Designing an antibody against a Rathayibacter DUF559 protein

A phenylalanine on a strand of the target, just past a short turn, marks this binding site. The target is a DUF559 domain-containing protein from Rathayibacter, possibly one domain of it, and the binder is an antibody Fv. All structures and binding outcomes here are computed predictions, not laboratory measurements.

Target: MRVALVLAGVSGIEANVEIFHAGAFLGRVDLCIPSVRVIVEYHGDYHRVERDRWRRDRARIGRLRAAGYVVIELTGDDLADLPSVVAQVHAAIRR

Starting antibody: VH: EVQLQQSGPELVKPGASVKVSCKASGYTFTDSSIYWVKQSHGKSLEWIGYIFPYDGETSYNQKFKGKATLTVDKSSSTAFMHLNSLTSEDSAVYYCARARNTGSGAFDYWGQGTSVTVSS VL: DIVLTQSPASLAVSLGQRATISCKASQSLEDEDRQFLNWYQQKPGQPPKLLIYAASKRASAIPARFSGSGSGTDFTLNIHPVQEEDAATYYCQQVLEYGTTFGGGTKLEIK

Structure prediction before any mutation:
């Protein structure tokens, strides 16, 4: 996925990074374009029956959105359509 | 290479306002956040507020809400802090510092500081 | 707010010896094995300078005689061997929760 975004001309992508806002840790994310507040999160999690993990993920994503990030959440089905993912990222950057 | 250059010392009367500038160079100004920190003479450091130059979004320590206003000018790569209604309690050295929104959460580069003295 | 308590407030250490500085947090600074504590050095008339992040990781160009350790609520900065240029005030900082806070500082003197 990161390679597809780079090949599509998306710059400034950081992988597996921690997000800080106003001196506070908000969470860890799979991909981030910090300069435009865009996050791409992959949920390949067929184990989301784990209630505590699901609740922590929703809370984390909520904090990121409240801090002004656009959070694009993807699942395994989305990775089968990388052009659609690239389009979503471009739309988020252009917002 | 990263540099934060602050404006010079200010001597002001009680009730006045002051505007401190912080000019950034050596990096892309909109990629990192600017924090402002107060240090009263012989005392510890207090976080005042935060600004992200990309969109001008701010967050303040509740202690400084209404006292400080943070702005940026992207065209000059400069951050500003406006302090209003100054009293002797506001006499301090004020720093701007950079922190990346991704990474360590640390303030990795600091301006040289601006002394503000409220005359009595 | 998370309160950071540093001890001692000041210490004098002979050249070449070990300086040990403590920072205690009012609540845990740990999330998933990551410690959200930083250390800074401030010499008179200068801004703070980043020494340590993530409790134990040295910032760029920081000499190995500076080391950080600890987890949860108890953190330590060690300076060994102490050199004359290490005379300064040292501050810890938490970056876990809103309103990042600093410790009260520890002044190191070389005797």
């Amino acid at each position: 996925m990161r390679v597809a975004l780079v090949l599509a001309g998306v710059s400034g992508i950081e992988a597996n990074v921690e997000i800080f806002h106003a001196g506070a840790f908000l969470g860890r994310v799979d991909l981030c374009i910090p300069s435009v507040r865009v996050i791409v999160e992959y949920h390949g999690d067929y184990h989301r029956v784990e209630r505590d993990r699901w609740r922590r993920d929703r809370a984390r994503i909520g904090r990121l959105r409240a801090a002004g990030y656009v959070v694009i959440e993807l699942t395994g089905d989305d990775l089968a359509d990388l052009p659609s993912v690239v389009a979503q990222v471009h739309a988020a950057i252009r917002r | 290479e990263v540099q934060l250059q602050q404006s010079g010392p200010e001597l002001v009367k009680p009730g006045a306002s002051v505007k401190v500038s912080c000019k950034a160079s050596g990096y892309t100004f909109t990629d990192s956040s600017i924090y402002w920190v107060k240090q009263s003479h012989g005392k510890s450091l207090e976080w005042i507020g935060y600004i992200f130059p990309y969109d001008g979004e701010t967050s303040y320590n509740q202690k400084f809400k209404g006292k400080a206003t943070l702005t940026v000018d992207k065209s000059s790569s400069t951050a500003f802090m406006h302090l209003n209604s100054l009293t002797s309690e506001d006499s301090a050295v004020y720093y701007c510092a950079r922190a990346r929104n991704t990474g360590s959460g640390a303030f990795d580069y600091w301006g040289q500081g601006t002394s503000v003295t409220v005359s009595s | 707010d998370i309160v950071l308590t540093q001890s001692p407030a000041s210490l004098a250490v002979s050249l070449g010896q070990r300086a040990t500085i403590s920072c205690k947090a009012s609540q845990s600074l740990e999330d998933e094995d990551r410690q959200f504590l930083n250390w800074y050095q401030q010499k008179p008339g200068q801004p703070p300078k980043l020494l340590i992040y993530a409790a134990s990781k040295r910032a760029s160009a920081i000499p190995a005689r500076f080391s950080g350790s600890g987890s949860g609520t108890d953190f330590t900065l060690n300076i060994h061997p102490v050199q004359e240029e290490d005379a300064a005030t040292y501050y810890c900082q938490q970056v876990l929760e809103y309103g990042t806070t600093f410790g009260g500082g520890t002044k190191l003197e070389i005797k």

Numbering runs sequentially along each chain rather than by an antibody scheme. Residues labelled heavy or light belong to the antibody. Each variant is compared with the baseline, the best design so far.

Q: What comes of heavy Tyr54Ala + light Arg34Ile + light Phe36Leu? Heavy Tyr54 lies against target Ser35 and Val36, light Arg34 forms a salt bridge with target Glu18, and light Phe36 contacts target Glu18, Phe20 and Phe25.

A: The modelled interface improves, and this becomes the baseline. Heavy Ala54 only grazes target Ser35, light Ile34 meets target Glu18 and Phe25, and light Leu36 keeps both phenylalanines. Aliphatic side chains may suit this aromatic patch, though no replacement can be credited alone.

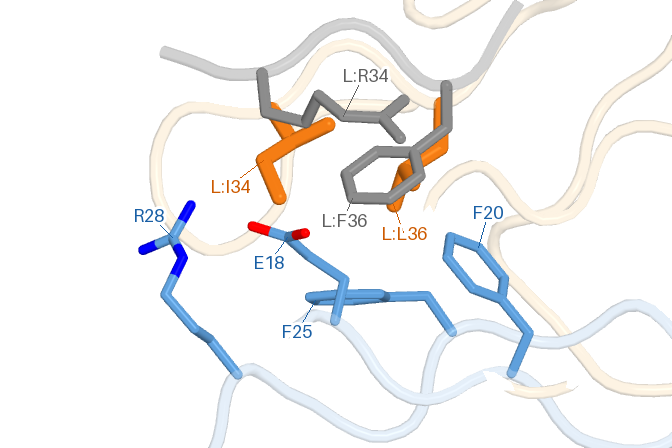
Light Phe36Leu and Arg34Ile beside target Glu18, Phe20, Phe25 and Arg28, with old side chains gray, new ones orange and target residues blue. Here and below, any dashes link polar atoms that lie close in one sampled model; the text goes by what most predictions agree on, which may be fewer bonds.

Q: How does heavy Glu57Gln + light Glu32Asp + light Val95Arg fare? The glutamates pair with target Arg37 and Arg28, respectively, while light Val95 rests on target Phe20 and hydrogen-bonds to Phe25 through the backbone.

A: It is expected to hurt badly, and no reliable pose emerges. Removing a negative charge beside target Arg37 or pushing arginine against Phe20 could be responsible.

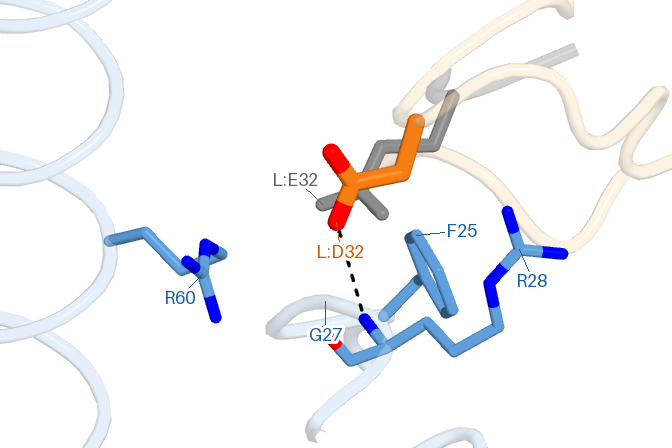
Light Glu32Asp near target Phe25, Gly27, Arg28 and Arg60.

Q: What about heavy Tyr35Trp + heavy Glu57Lys + light Ile34Val? Heavy Tyr35 hydrogen-bonds to the target's Ala22–Gly23 turn, heavy Glu57 engages target His21 and Arg37, and light Ile34 contacts target Glu18 and Phe25.

A: The predicted effect is strongly negative, with the antibody's placement uncertain. Tryptophan may crowd the turn, and lysine may repel target Arg37.

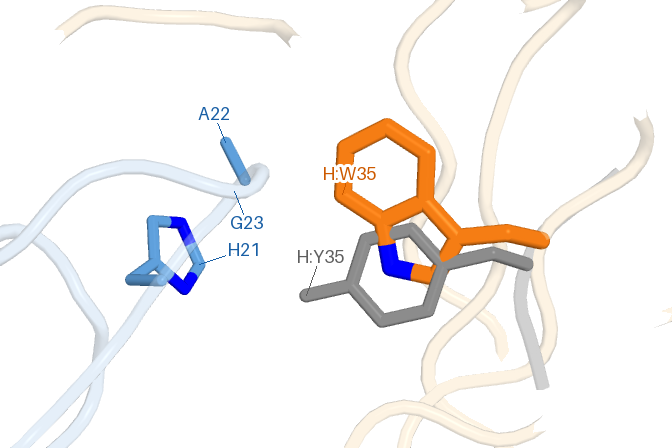
Heavy Tyr35Trp beside target His21, Ala22 and Gly23.

Q: What happens with heavy Tyr35Val + heavy Ser104Thr + light Asp31Gly? The original residues meet the target's turn, brush its Phe20 and lie against its Phe25, respectively.

A: This is predicted to be neutral, and the baseline stays. Heavy Val35 has no lasting contact, while heavy Thr104 and light Gly31 just skim the target. Heavy Tyr50 gains a hydrogen bond to the backbone of target Gly23, perhaps compensating.

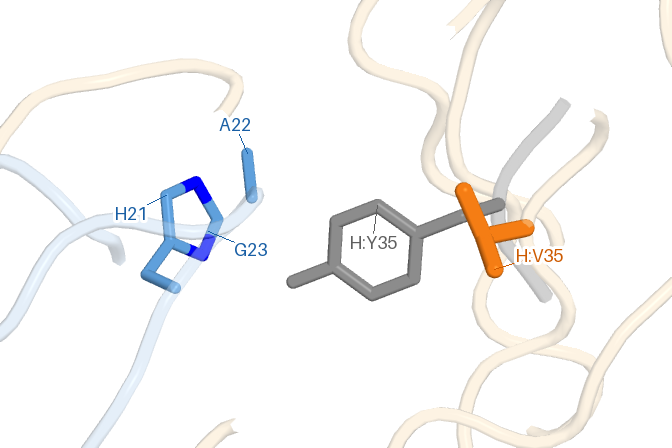
Heavy Tyr35Val near target His21, Ala22 and Gly23.

Q: Where does heavy Phe52Trp + heavy Gly105Tyr + light Leu36Ile lead? Heavy Phe52 covers target Ser35 and Arg37, heavy Gly105 grazes target Phe20, and light Leu36 contacts target Phe20 and Phe25.

A: The modelled interface deteriorates sharply, leaving no dependable pose. Two larger rings and a shifted branch point may simply not fit.

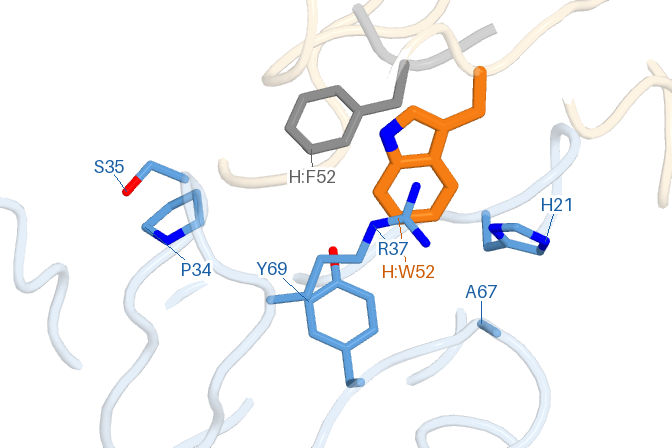
Heavy Phe52Trp among target His21, Pro34, Ser35, Arg37 and Tyr69.

Q: And heavy Phe52Gly + heavy Gly105Ser + light Tyr98Asn? Heavy Phe52 and Gly105 sit as just described, and light Tyr98 leans on target Ala22.

A: This is predicted to be highly deleterious, and the pose is unresolved. Losing two aromatic rings probably removes useful packing, although heavy position 105 may also need to remain glycine.

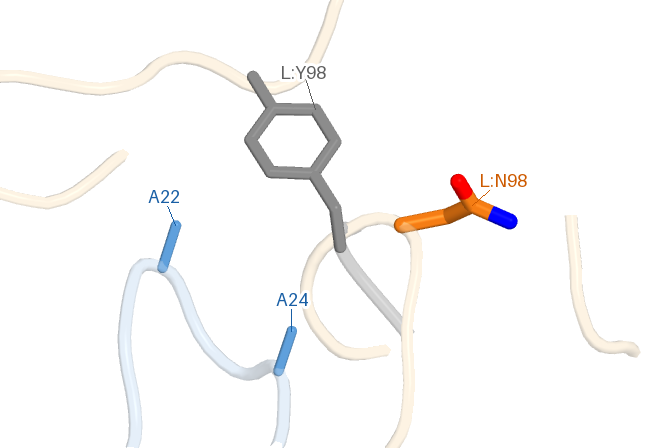
Light Tyr98Asn, overlaid on the baseline pose, near target Ala22 and Ala24.

Q: What does heavy Ala54Arg + light Ile34Arg do? The alanine hardly reaches target Ser35, and the isoleucine lies against target Glu18 and Phe25.

A: The pair is expected to hurt. Heavy Arg54 hydrogen-bonds to the backbone of target Ser35, but heavy Phe52 loses contact with that serine. Light Arg34 regains its salt bridge with target Glu18 while approaching Arg28, whose like charge may offset the gain.

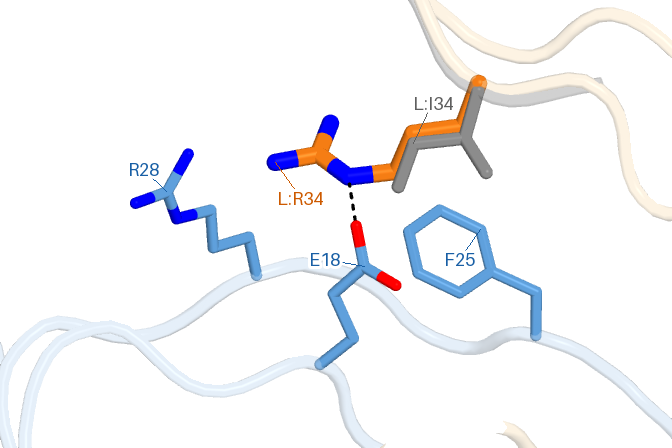
Light Ile34Arg beside target Glu18, Phe25 and Arg28.

Q: How about heavy Ser59Trp + heavy Gly103Glu + light Leu96Tyr? Heavy Ser59 brushes target Ala22, while heavy Gly103 and light Leu96 make backbone hydrogen bonds to target Glu18 and Phe25, respectively.

A: Predicted binding is about the same, so nothing is carried forward. Both backbone bonds disappear, but heavy Trp59 settles against target His21 and Ala22, and light Tyr98 hydrogen-bonds to that histidine. The gains plausibly balance the losses.

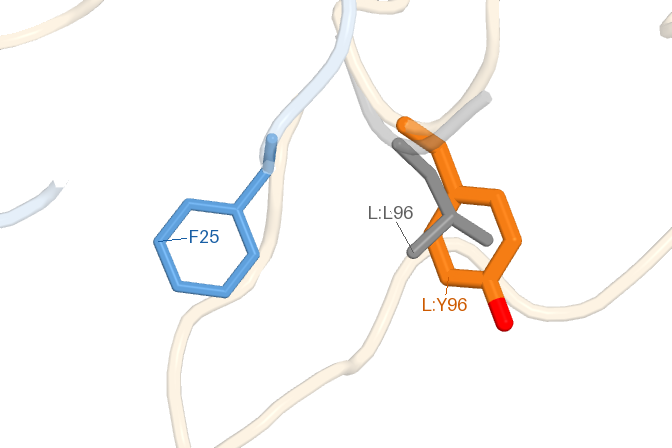
Light Leu96Tyr near target Phe25.

Q: What follows from heavy Asp55Leu + heavy Ser104Leu? The aspartate forms a salt bridge with target Arg37, and the serine skims target Phe20.

A: The predicted effect is heavily negative. Heavy Leu55 touches target Arg37 without pairing with its charge, and heavy Leu104 reaches target Glu18 and Phe25. Several heavy residues now meet target Phe20, while light Leu36 leaves it and light Leu96 loses its backbone bond. The missing salt bridge and this rearrangement may both matter.

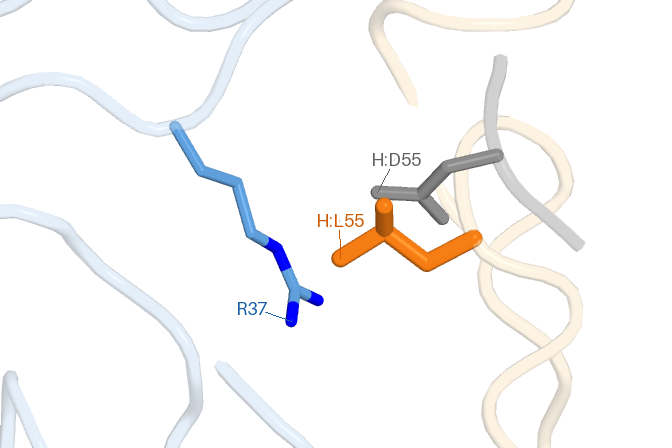
Heavy Asp55Leu beside target Arg37.

Q: How does heavy Ser104Leu + light Ile34Val compare? Heavy Ser104 sits at the edge of target Phe20, and light Ile34 contacts target Glu18 and Phe25.

A: The modelled interface deteriorates. Heavy Leu104 merely grazes target Phe20, and light Val34 gives up both contacts, only brushing target Arg28. Valine may be too short, though the leucine could share the blame.

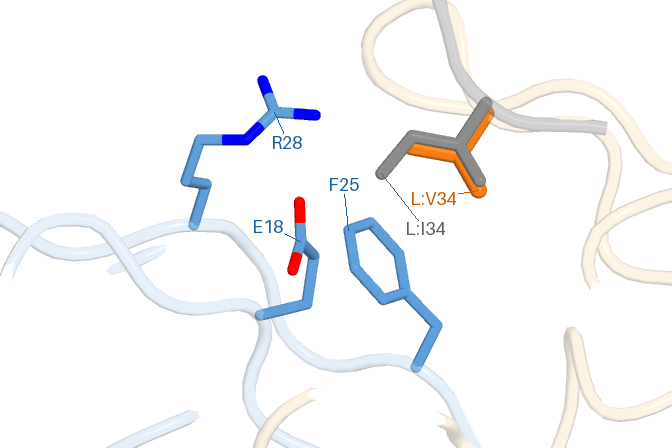
Light Ile34Val near target Glu18, Phe25 and Arg28.

Q: What results from heavy Glu57Asp + light Glu32Thr? Heavy Glu57 hydrogen-bonds to target His21 and pairs with Arg37. Light Glu32 touches target Phe25 and holds Arg28 by a salt bridge and a hydrogen bond to its backbone.

A: This is predicted to be beneficial and becomes the baseline. Heavy Asp57 keeps the salt bridge but drops the bond to the histidine, and light Thr32 rests against target Phe25 and Arg28. Shorter side chains may fit more comfortably, but the contacts alone do not explain the gain.

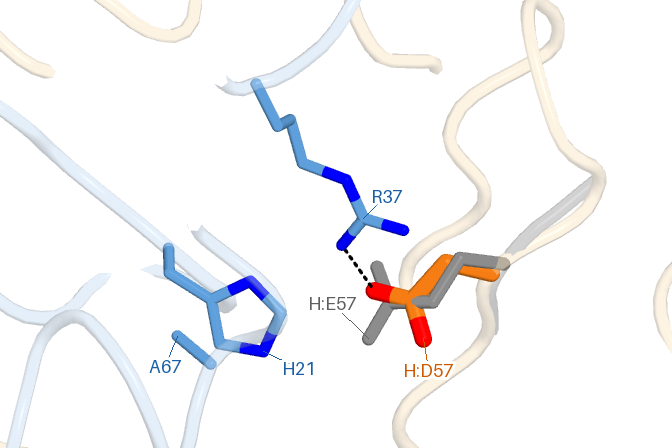
Heavy Glu57Asp near target His21, Arg37 and Ala67.

Q: What is the effect of light Val95Tyr + light Tyr98Ile? The valine contacts target Phe20 and bonds to the Phe25 backbone, while the tyrosine leans on target Ala22.

A: It is expected to hurt considerably. Light Tyr95 keeps the valine's contacts, but light Ile98 meets target Ala24 instead. Light Gly99 gains a backbone bond to target Ala22 as light Leu96 loses its bond to Phe25, suggesting that the loop shifts unfavorably.

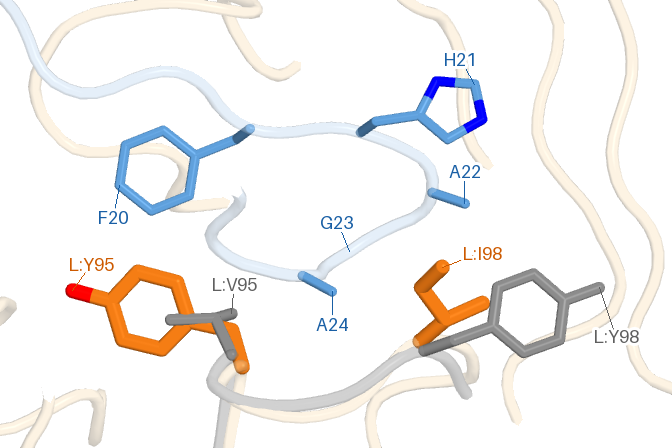
Light Val95Tyr and Tyr98Ile along target Phe20 through Ala24.

Q: What about heavy Gly103Ser + light Leu36Pro? The glycine hydrogen-bonds to the backbone of target Glu18, and the leucine contacts target Phe20 and Phe25.

A: The modelled interface deteriorates markedly. Heavy Ser103 loses the bond, light Pro36 makes no steady contact, and light Thr32 lets go of the target. Proline is the likelier cause, since the same bond vanished in the neutral variant containing heavy Gly103Glu.

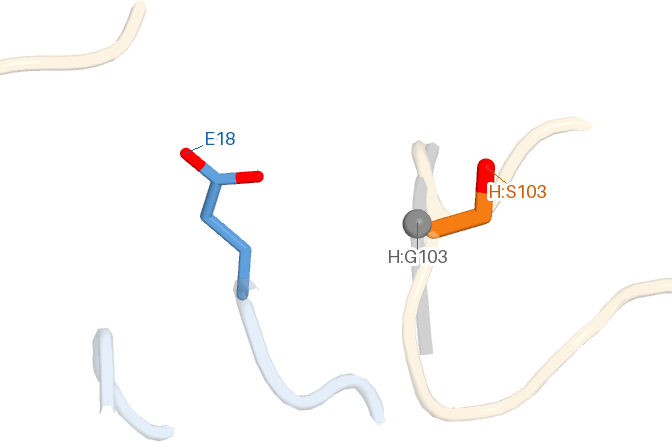
Heavy Gly103Ser beside target Glu18.

Q: How does light Asp31Ala + light Thr32Glu + light Gln35Asn turn out? Light Asp31 touches target Phe25, light Thr32 touches target Phe25 and Arg28, and light Gln35 has no regular partner.

A: The predicted effect is negligible, and the baseline holds. Light Ala31 still meets target Phe25, light Glu32 contacts target Phe25 and Gly27 and hydrogen-bonds to Arg28, and light Asn35 stays clear. This stretch seems tolerant.

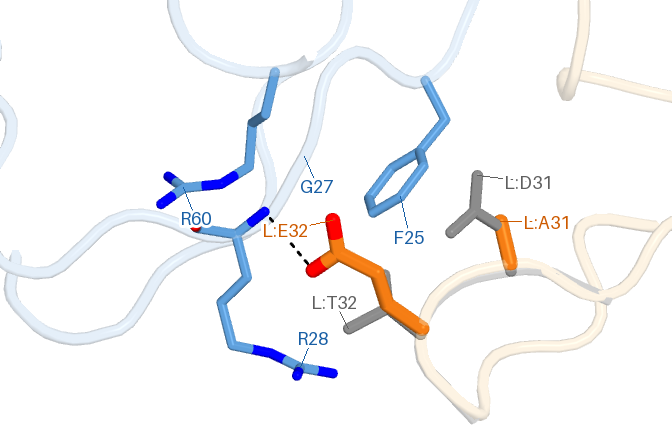
Light Thr32Glu and Asp31Ala near target Phe25, Gly27, Arg28 and Arg60.

Q: What does light Asp31Ala + light Lys57Asn + light Tyr98Ala bring? The aspartate rests on target Phe25, the lysine has no steady partner, and the tyrosine contacts target Ala22.

A: This is predicted to be deleterious. Light Ala31 keeps its contact and light Asn57 makes none, while light Ala98 only brushes target Ala24 and light Thr32 loses its contacts. Because Asp31Ala also appears in a neutral variant, the missing tyrosine is the main suspect.

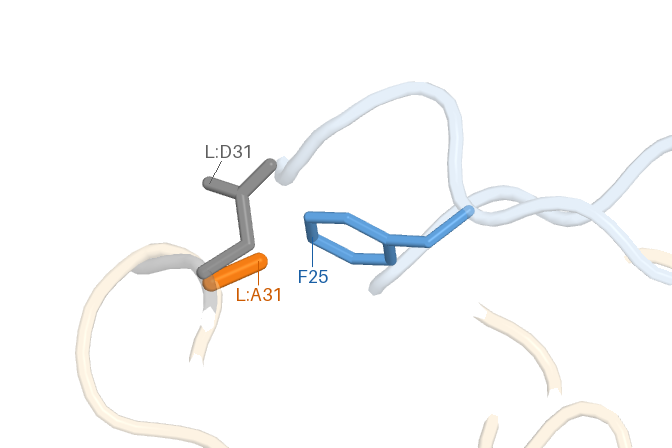
Light Asp31Ala beside target Phe25.

Q: What happens with heavy Tyr35Trp + light Leu36Ile + light Thr100Leu? Heavy Tyr35 holds the target's turn, light Leu36 contacts its Phe20 and Phe25, and light Thr100 touches its Gly23.

A: The predicted effect is severely negative, with no trustworthy pose. Crowding at the turn is plausible, but the tryptophan and the isoleucine each appear in an earlier variant that lost its pose, so neither can be singled out.

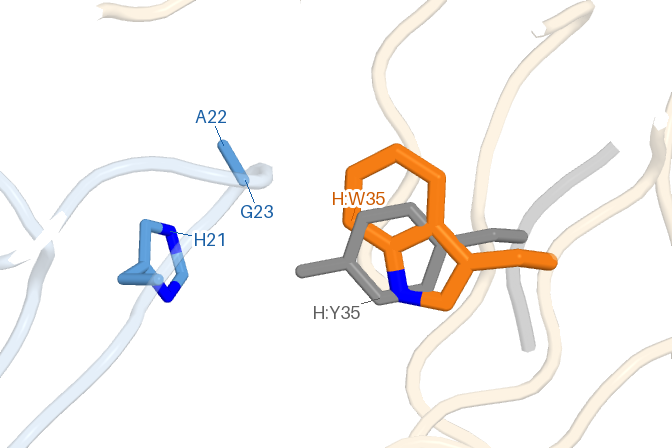
Heavy Tyr35Trp next to target His21, Ala22 and Gly23.

The best design combines heavy Tyr54Ala + heavy Glu57Asp + light Glu32Thr + light Arg34Ile + light Phe36Leu. It is predicted to bind better than the starting antibody, with a confidently modelled interface.

Final antibody: VH: EVQLQQSGPELVKPGASVKVSCKASGYTFTDSSIYWVKQSHGKSLEWIGYIFPADGDTSYNQKFKGKATLTVDKSSSTAFMHLNSLTSEDSAVYYCARARNTGSGAFDYWGQGTSVTVSS VL: DIVLTQSPASLAVSLGQRATISCKASQSLEDTDIQLLNWYQQKPGQPPKLLIYAASKRASAIPARFSGSGSGTDFTLNIHPVQEEDAATYYCQQVLEYGTTFGGGTKLEIK

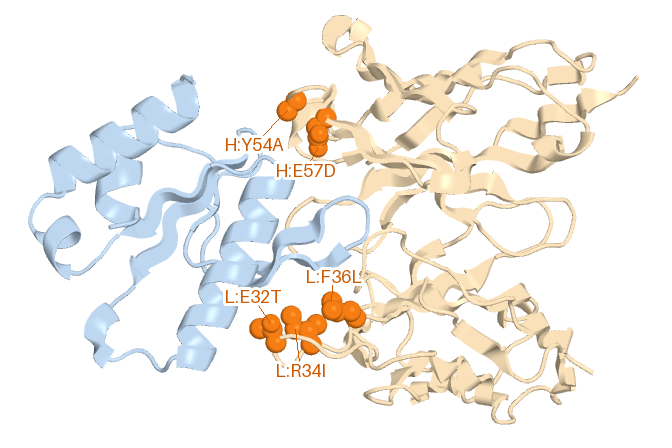
The final complex, with the target pale blue, the antibody pale orange and side chains that differ from the start as orange spheres.

The predictions favor aliphatic side chains around target Phe20 and Phe25: light Ile34, Leu36 and Val95. At target Arg37 they favor aspartates at heavy 55 and 57, with heavy Phe52 alongside. The target's Ala22–Gly23 turn is held by heavy Tyr35, Trp47 and Tyr50 and light Tyr98, and every variant replacing that last tyrosine fares worse. Heavy Arg100 through Gly103, never replaced apart from the glycine, supply polar bonds to target Glu14 and the Glu18–Phe20 backbone. Light 31 and 32 appear more forgiving.

Since replacements always come in groups, the cautions are inferences. The predictions favor avoiding tryptophan at heavy 35, leucine at heavy 104, larger residues at heavy 105 and light 95, isoleucine or proline at light 36, positive charge near target Arg28, and loss of negative charge beside target Arg37.